Step notes on a minibinder for the YtkA-like domain-containing protein

The target is the YtkA-like domain-containing protein.

Target sequence: MVAYAQERAEGMYMLRSEGELEWTEPSDENCHLEISVSDAGDKRFVPYLHVEATLVAEDGQAIGPFEVPFLWHPGLHHYGRNVEVPGDGRYTLRVRIAPPAFMRHDKANGRRYAETVEVEFEDVRIKTGRE

Starting binder sequence: MIVRILYEYNDPDGPRLAIFEVEVDEDDEDAMEVLEEVIEMVKERLVNNKDEVEDFHDELKDHFKEKGVVAKVTLWQIK

Backbone model:
Amino acid sequence: MVAYAQERAEGMYMLRSEGELEWTEPSDENCHLEISVSDAGDKRFVPYLHVEATLVAEDGQAIGPFEVPFLWHPGLHHYGRNVEVPGDGRYTLRVRIAPPAFMRHDKANGRRYAETVEVEFEDVRIKTGRE
Amino acid sequence: MIVRILYEYNDPDGPRLAIFEVEVDEDDEDAMEVLEEVIEMVKERLVNNKDEVEDFHDELKDHFKEKGVVAKVTLWQIK
């Protein structure tokens, strides 16, 4: 199960070195893109994924593919990043998820996530700005 | 406190699912009261397409703002 959310670009803490966090504001980025990946059967978050996204504007301009890295959140973990897009509008969002390399425990259940997943969302409303 | 509200709506291509995720400070009694109002608004609202669910998301954000309370409202769209 793949879901998206869109927010205005957000600041976040970046780890600079051991024990040193730096709050970083977006520079030229005007959109925060969030991707949630969960198992459709057990509803659990799927960690350690390589998630790529591409945004296609109405005029056909493509932004990406770019990586959407894991993003820690006090409520729910997800994949997320700031991006720069040409402006407000309707976009096609393409999401590509490579099969993860993580080891899988359990003979019966360990056969999951062996294939590339591709999902396309049409008519994605993007409202640009900074929080 | 984070509340996730599963929301089913009808779209010309069939029923759709979304999640309204609302984050408030649970120690803010006014915000908790408005959260209860918003949960009821989500239960009662009927929308007919994706544009209307997006407009409803904006309406929910505006509702918290009009009540003078801090909240984060995220709309997750599922495929």

Every structure described here is a computed model, and whether a mutation raised, lowered or preserved binding was also judged by computation, not by experiment.

The first step paired two mutations, E54D on helix 2 and L75M on strand 3, and predicted affinity held level with the starting design, which therefore remained the best design so far. Glu54 of the binder had formed a salt bridge with the target's Arg90, packed against the target's Arg125 and hydrogen-bonded to Arg125 through its own backbone. Asp54 kept all of this. Residue 75 sat at the fringe, only grazing the target's Tyr4 and Ala5, and methionine did the same. Both mutations preserved the character of the side chain, acidic in one case and hydrophobic in the other, which probably explains the small effect.

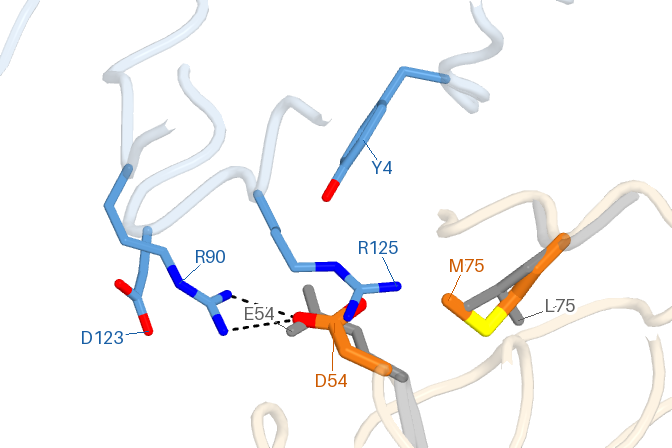
Close-up of E54D and L75M, with the old side chains in gray, the new ones in orange and the target's Tyr4, Arg90, Asp123 and Arg125 in blue. Dashes in these pictures mark polar contacts in a single prediction; the description keeps to bonds found in a majority of the models.

The second step was E54L, and the mutated design was less likely to bind, by the model, so Glu54 stayed. Leucine has no charge to offer Arg90, and the model could not place the new side chain with any confidence. The likely reason is that a hydrophobic group is a poor partner for the two arginines, Arg90 and Arg125, on this part of the target.

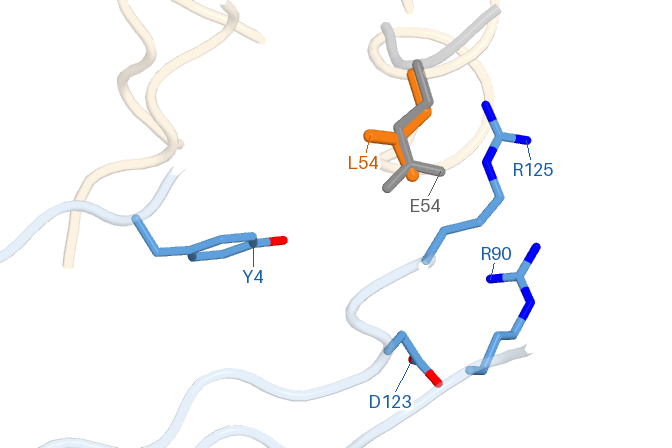
Close-up of E54L, with the target's Tyr4, Arg90, Asp123 and Arg125.

Next came I78L, on strand 3 near the binder's C-terminus. Computed binding was essentially unchanged, and the best design so far was kept. Ile78 had rested against the target's Met1, while Leu78 leaned on Ala3 instead. Elsewhere, the binder's Arg4 picked up a hydrogen bond to the backbone of the target's Gly75, and its Lys50 one to Tyr4. One hydrophobic side chain had replaced another of the same size, so a neutral result is unsurprising.

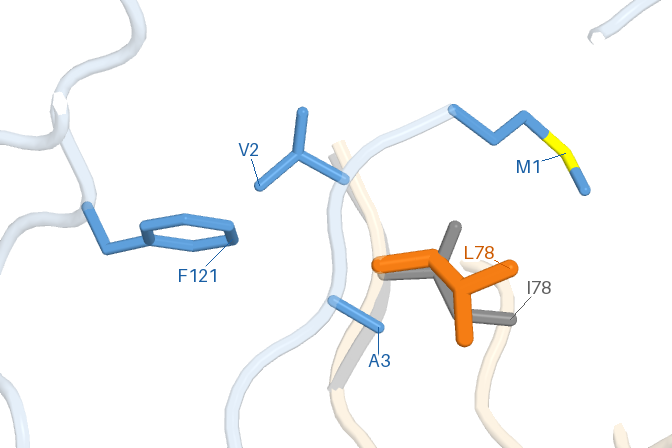
Close-up of I78L, with the target's Met1, Val2, Ala3 and Phe121.

The fourth step returned to helix 2 with E54W, which was inferior by the score and was not carried forward. As with leucine, the salt bridge to Arg90 disappeared and the new side chain had no reliable position in the model. Tryptophan is large and aromatic, but it carries no negative charge, and that loss beside the target's arginines is the probable cost.

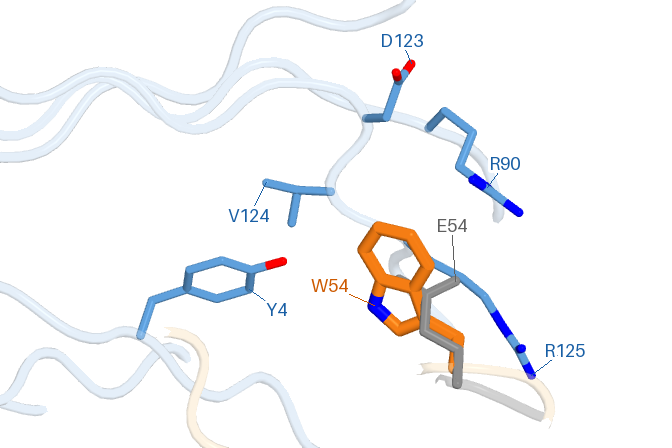
Close-up of E54W, with the target's Tyr4, Arg90, Asp123, Val124 and Arg125.

The fifth step combined L17E on strand 2 with Q77H on strand 3. The pair was predicted to boost binding, and it became the best design so far. Residue 17 had no steady contact with the target before or after. Gln77 had paired with the target's Tyr4 backbone to backbone, packed on it and formed a further hydrogen bond to it. His77 kept the backbone pairing and the packing but lost the extra bond. Away from the mutated positions, the binder's Glu23 gained a hydrogen bond to the target's His73, and Arg4 one to the backbone of Gly75, while Lys79 no longer packed on Glu120. Since the two mutations were made together, the gain cannot be assigned to either.

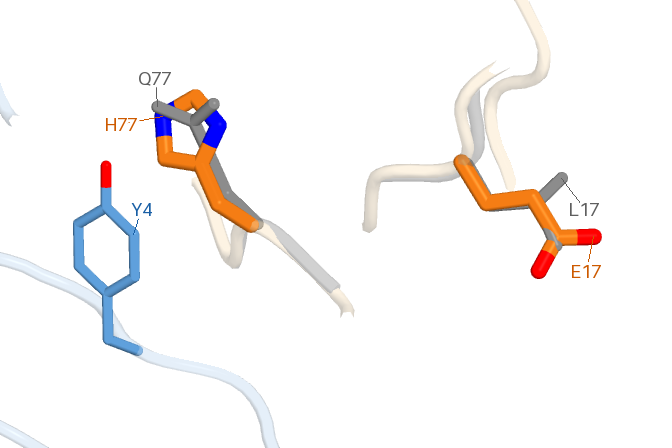
Close-up of Q77H and L17E, with the target's Tyr4.

E21K on strand 2 and E54Y on helix 2 were tried together in the sixth step, and predicted affinity fell steeply, so both were dropped. Lys21 only brushed the target's Leu76, as Glu21 had. In the current best, Glu54 bridged both Arg90 and Arg125. Tyr54 lost those salt bridges, though it still packed on Arg125, and its side chain hydrogen-bonded to Tyr4 and to the backbone of Arg125. The hydrogen bonds from Glu23 to His73 and from Arg4 to Gly75 vanished as well. Losing the negative charge at 54 probably contributed, but the pairing leaves the share of E21K unknown.

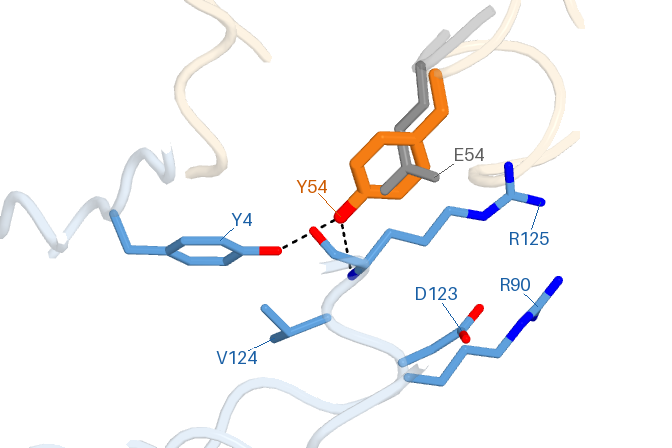
Close-up of E54Y, with the target's Tyr4, Arg90, Asp123, Val124 and Arg125.

I78V followed, and the model put it level with the best design so far, which stayed in place. Val78 kept the contact with the target's Met1 and also touched Ala3. Valine is slightly smaller than isoleucine but equally greasy, and this edge of the interface seems to accept either.

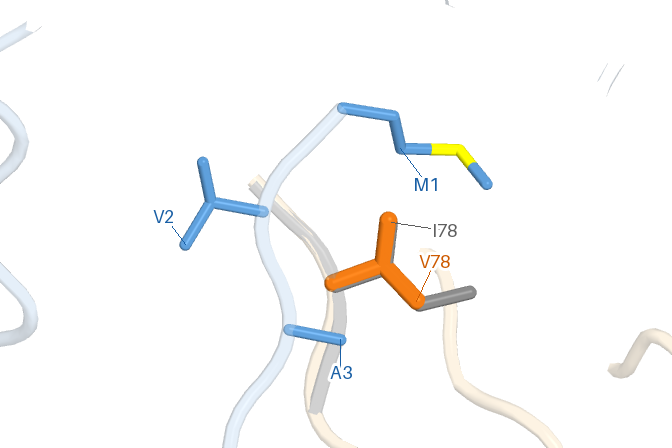
Close-up of I78V, with the target's Met1, Val2 and Ala3.

The eighth step, E23S on strand 2, was predicted to diminish binding severely, and Glu23 was retained. The glutamate had hydrogen-bonded to the target's His73, whereas the shorter, uncharged serine merely came near it. The rest of the interface shifted too: Lys50 lost its hydrogen bond to the backbone of Asp123 and Arg4 its bond to Gly75, while Asp55 and Asp58 formed new salt bridges with the target's Lys127 and Arg8. The lost bond to His73 may be part of the cause, but it seems a small change for so large a drop.

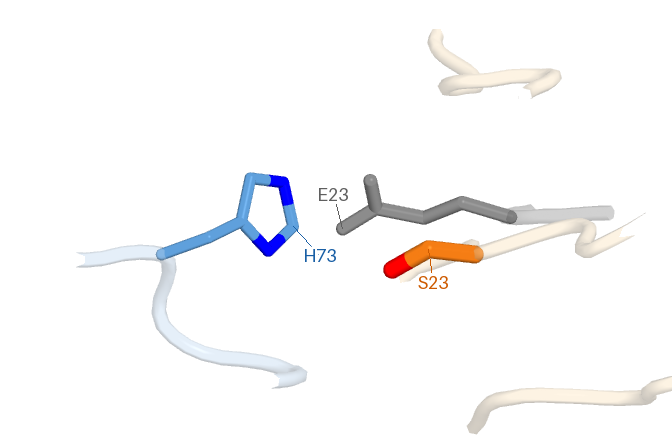
Close-up of E23S, with the target's His73.

In the ninth step E54D was tried again, this time alone and on the improved design. It was superior by the score and became the best design so far. Asp54 kept the salt bridge with Arg90, the backbone hydrogen bond to Arg125 and the packing on Arg125, but gave up the second salt bridge, to Arg125. The contacts therefore do not explain the gain. The same mutation, paired with L75M, had made no clear difference in the starting design, so its benefit may depend on the background.

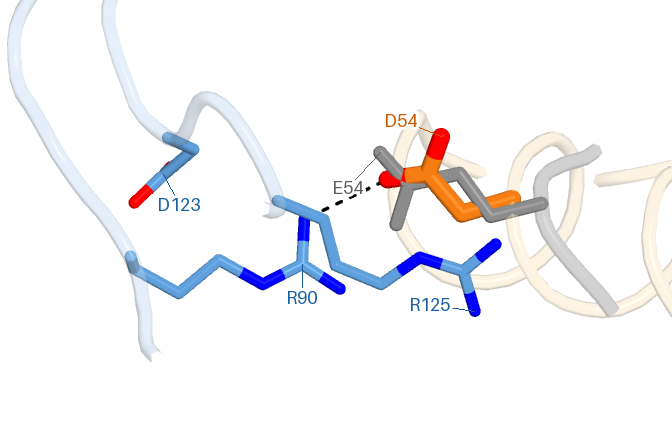
Close-up of E54D, with the target's Arg90, Asp123 and Arg125.

E23R and K79N, on strands 2 and 3, came as a pair, and computed binding neither rose nor fell appreciably. The best design so far was unchanged. In that design Glu23 only skimmed His73; Arg23 hydrogen-bonded to it and packed on it. Asn79 kept the backbone pairing with the target's Val2 and packed on Val119 and Phe121, but lost the hydrogen bond that the lysine side chain had made to the backbone of Glu120. A gain at one position may have offset a loss at the other, though the pair cannot show this.

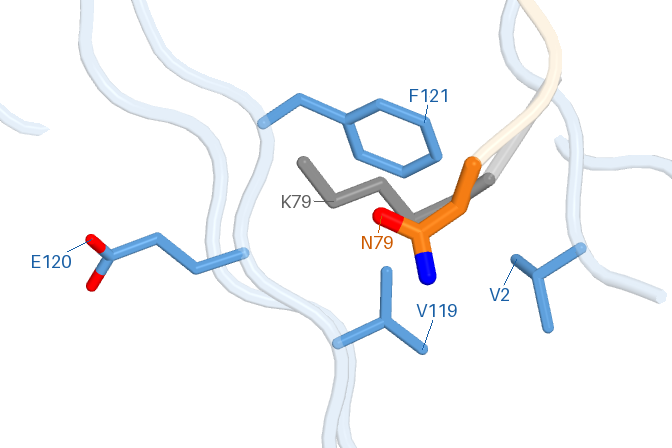
Close-up of K79N, with the target's Val2, Val119, Glu120 and Phe121.

The eleventh step joined E21L on strand 2 to D58S on helix 2, and this version was less likely to bind, by the model. Neither mutation was kept. Leu21 packed on the target's Leu76, a contact Glu21 had barely made. Asp58, however, had bridged the target's Arg125 and Lys127, and Ser58 reached nothing steadily. Asp54 also lost its salt bridge with Arg90 and its backbone bond to Arg125, while Asp51 and Asp55 turned to Arg125. Removing a negative charge that faced two positive residues is the likelier source of harm, but the two mutations were not separated.

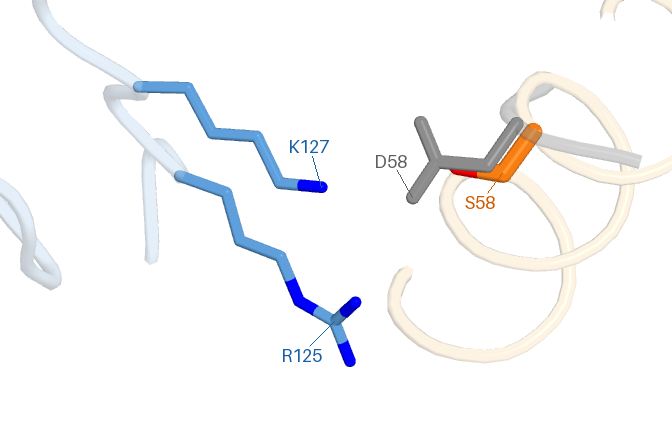
Close-up of D58S, with the target's Arg125 and Lys127.

I78V was then repeated on the newer background, and again predicted affinity stayed about where it was, so Ile78 remained. Here Val78 packed on Ala3 rather than Met1. The exchange of one small hydrophobic contact for another fits the flat result.

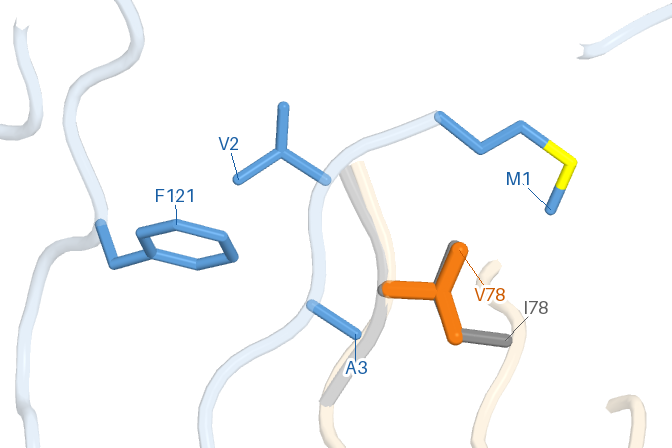
Close-up of I78V, with the target's Met1, Val2, Ala3 and Phe121.

With I78M, the thirteenth step, the prediction was once more a tie, and the best design so far stood. Met78 moved from Met1 to Ala3. Arg4 exchanged its hydrogen bond to Gly75 for packing on the target's Leu76, and Trp76 let go of Leu76. Methionine is longer and more flexible than isoleucine but still hydrophobic, which appears to be enough here.

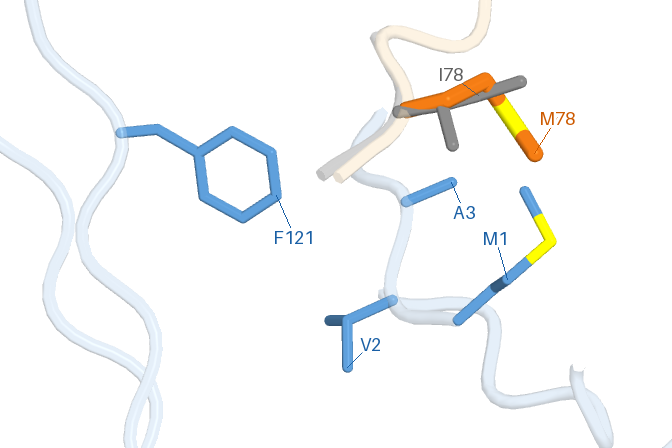
Close-up of I78M, with the target's Met1, Val2, Ala3 and Phe121.

K61S, on helix 2, also left computed binding much as it was, and it was not adopted. Lys61 had hovered near the target's Glu7, and Ser61 had no steady contact. The binder's Lys72 formed a salt bridge with Glu7 in this model, which may have made up for the missing charge.

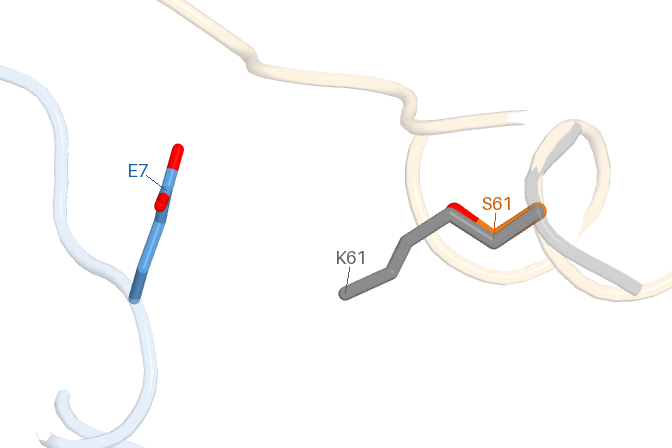
Close-up of K61S, with the target's Glu7.

The fifteenth step, L75P on strand 3, was predicted to diminish binding drastically, so Leu75 stayed. Direct contacts hardly explain it: proline grazed Tyr4 and Ala5 just as leucine had, and Lys72 even gained a salt bridge with Glu7. Proline is rigid and lacks the backbone hydrogen that strands use for pairing, so the damage was more likely to the binder's own strand.

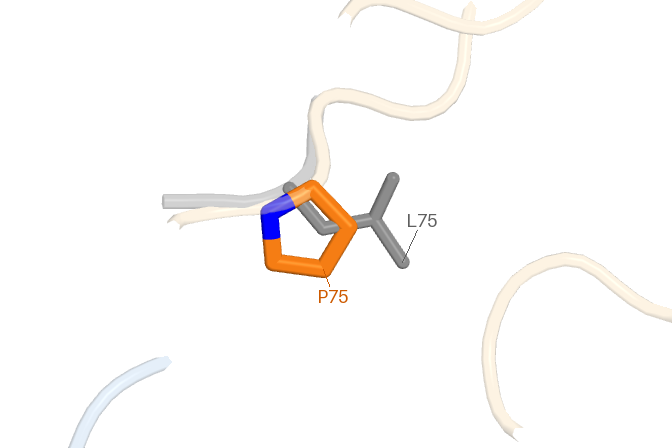
Close-up of L75P, where no target residue lies close enough to be drawn.

R4L, on strand 1, was the sixteenth step. Predicted affinity rose, and the mutated design became the best design so far. Arg4 had hydrogen-bonded to the backbone of the target's Gly75; Leu4 packed on Leu76 instead. Nearby, the binder's Ile2 added packing on Pro74, and Glu21 packed on Gly75 and hydrogen-bonded to the backbone of Leu76. A hydrophobic side chain probably suits Leu76 better than a charged one.

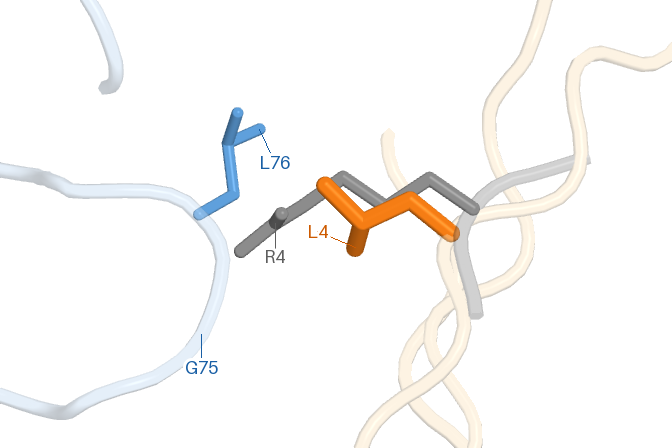
Close-up of R4L, with the target's Gly75 and Leu76.

That design, carrying R4L, L17E, E54D and Q77H, was the best overall, with predicted binding far better than that of the start.

Final binder sequence: MIVLILYEYNDPDGPREAIFEVEVDEDDEDAMEVLEEVIEMVKERLVNNKDEVDDFHDELKDHFKEKGVVAKVTLWHIK

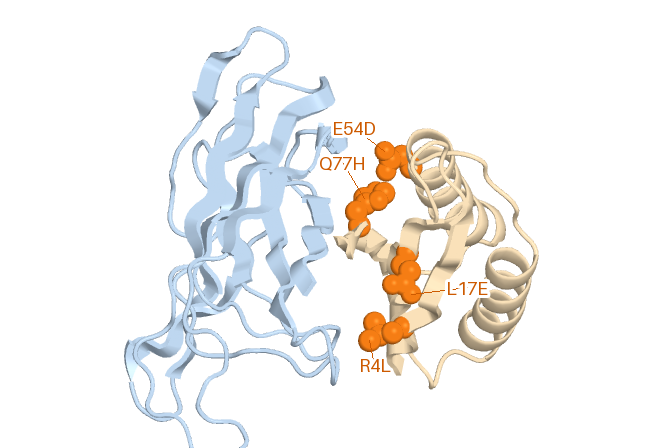
The whole final complex, with the target in pale blue, the binder in pale orange and the side chains that differ from the start as orange spheres.

Taken together, the predictions favor a binder that matches the distinct patches of this target. Facing Arg90, Arg125 and Lys127, helix 2 needs acidic side chains. Position 54 accepted glutamate or aspartate, with aspartate ahead in the later background, while leucine and tryptophan weakened predicted binding, as did tyrosine in a paired step. Asp51 and Asp58 serve the same patch, although the evidence for Asp58 comes from a pair. Against Gly75 and Leu76, a hydrophobic residue at position 4 is favored over arginine. Strand 3 runs along the target's first residues: Trp76 covers a broad patch there and was never varied, residues 77 and 79 pair with the target's backbone, and position 78 needs only a hydrophobic side chain, whether isoleucine, leucine, valine or methionine. Proline at 75 is best avoided. So is serine at 23, where glutamate is the safe choice and arginine was tolerated alongside K79N. The benefit of L17E and Q77H is predicted only for the two together.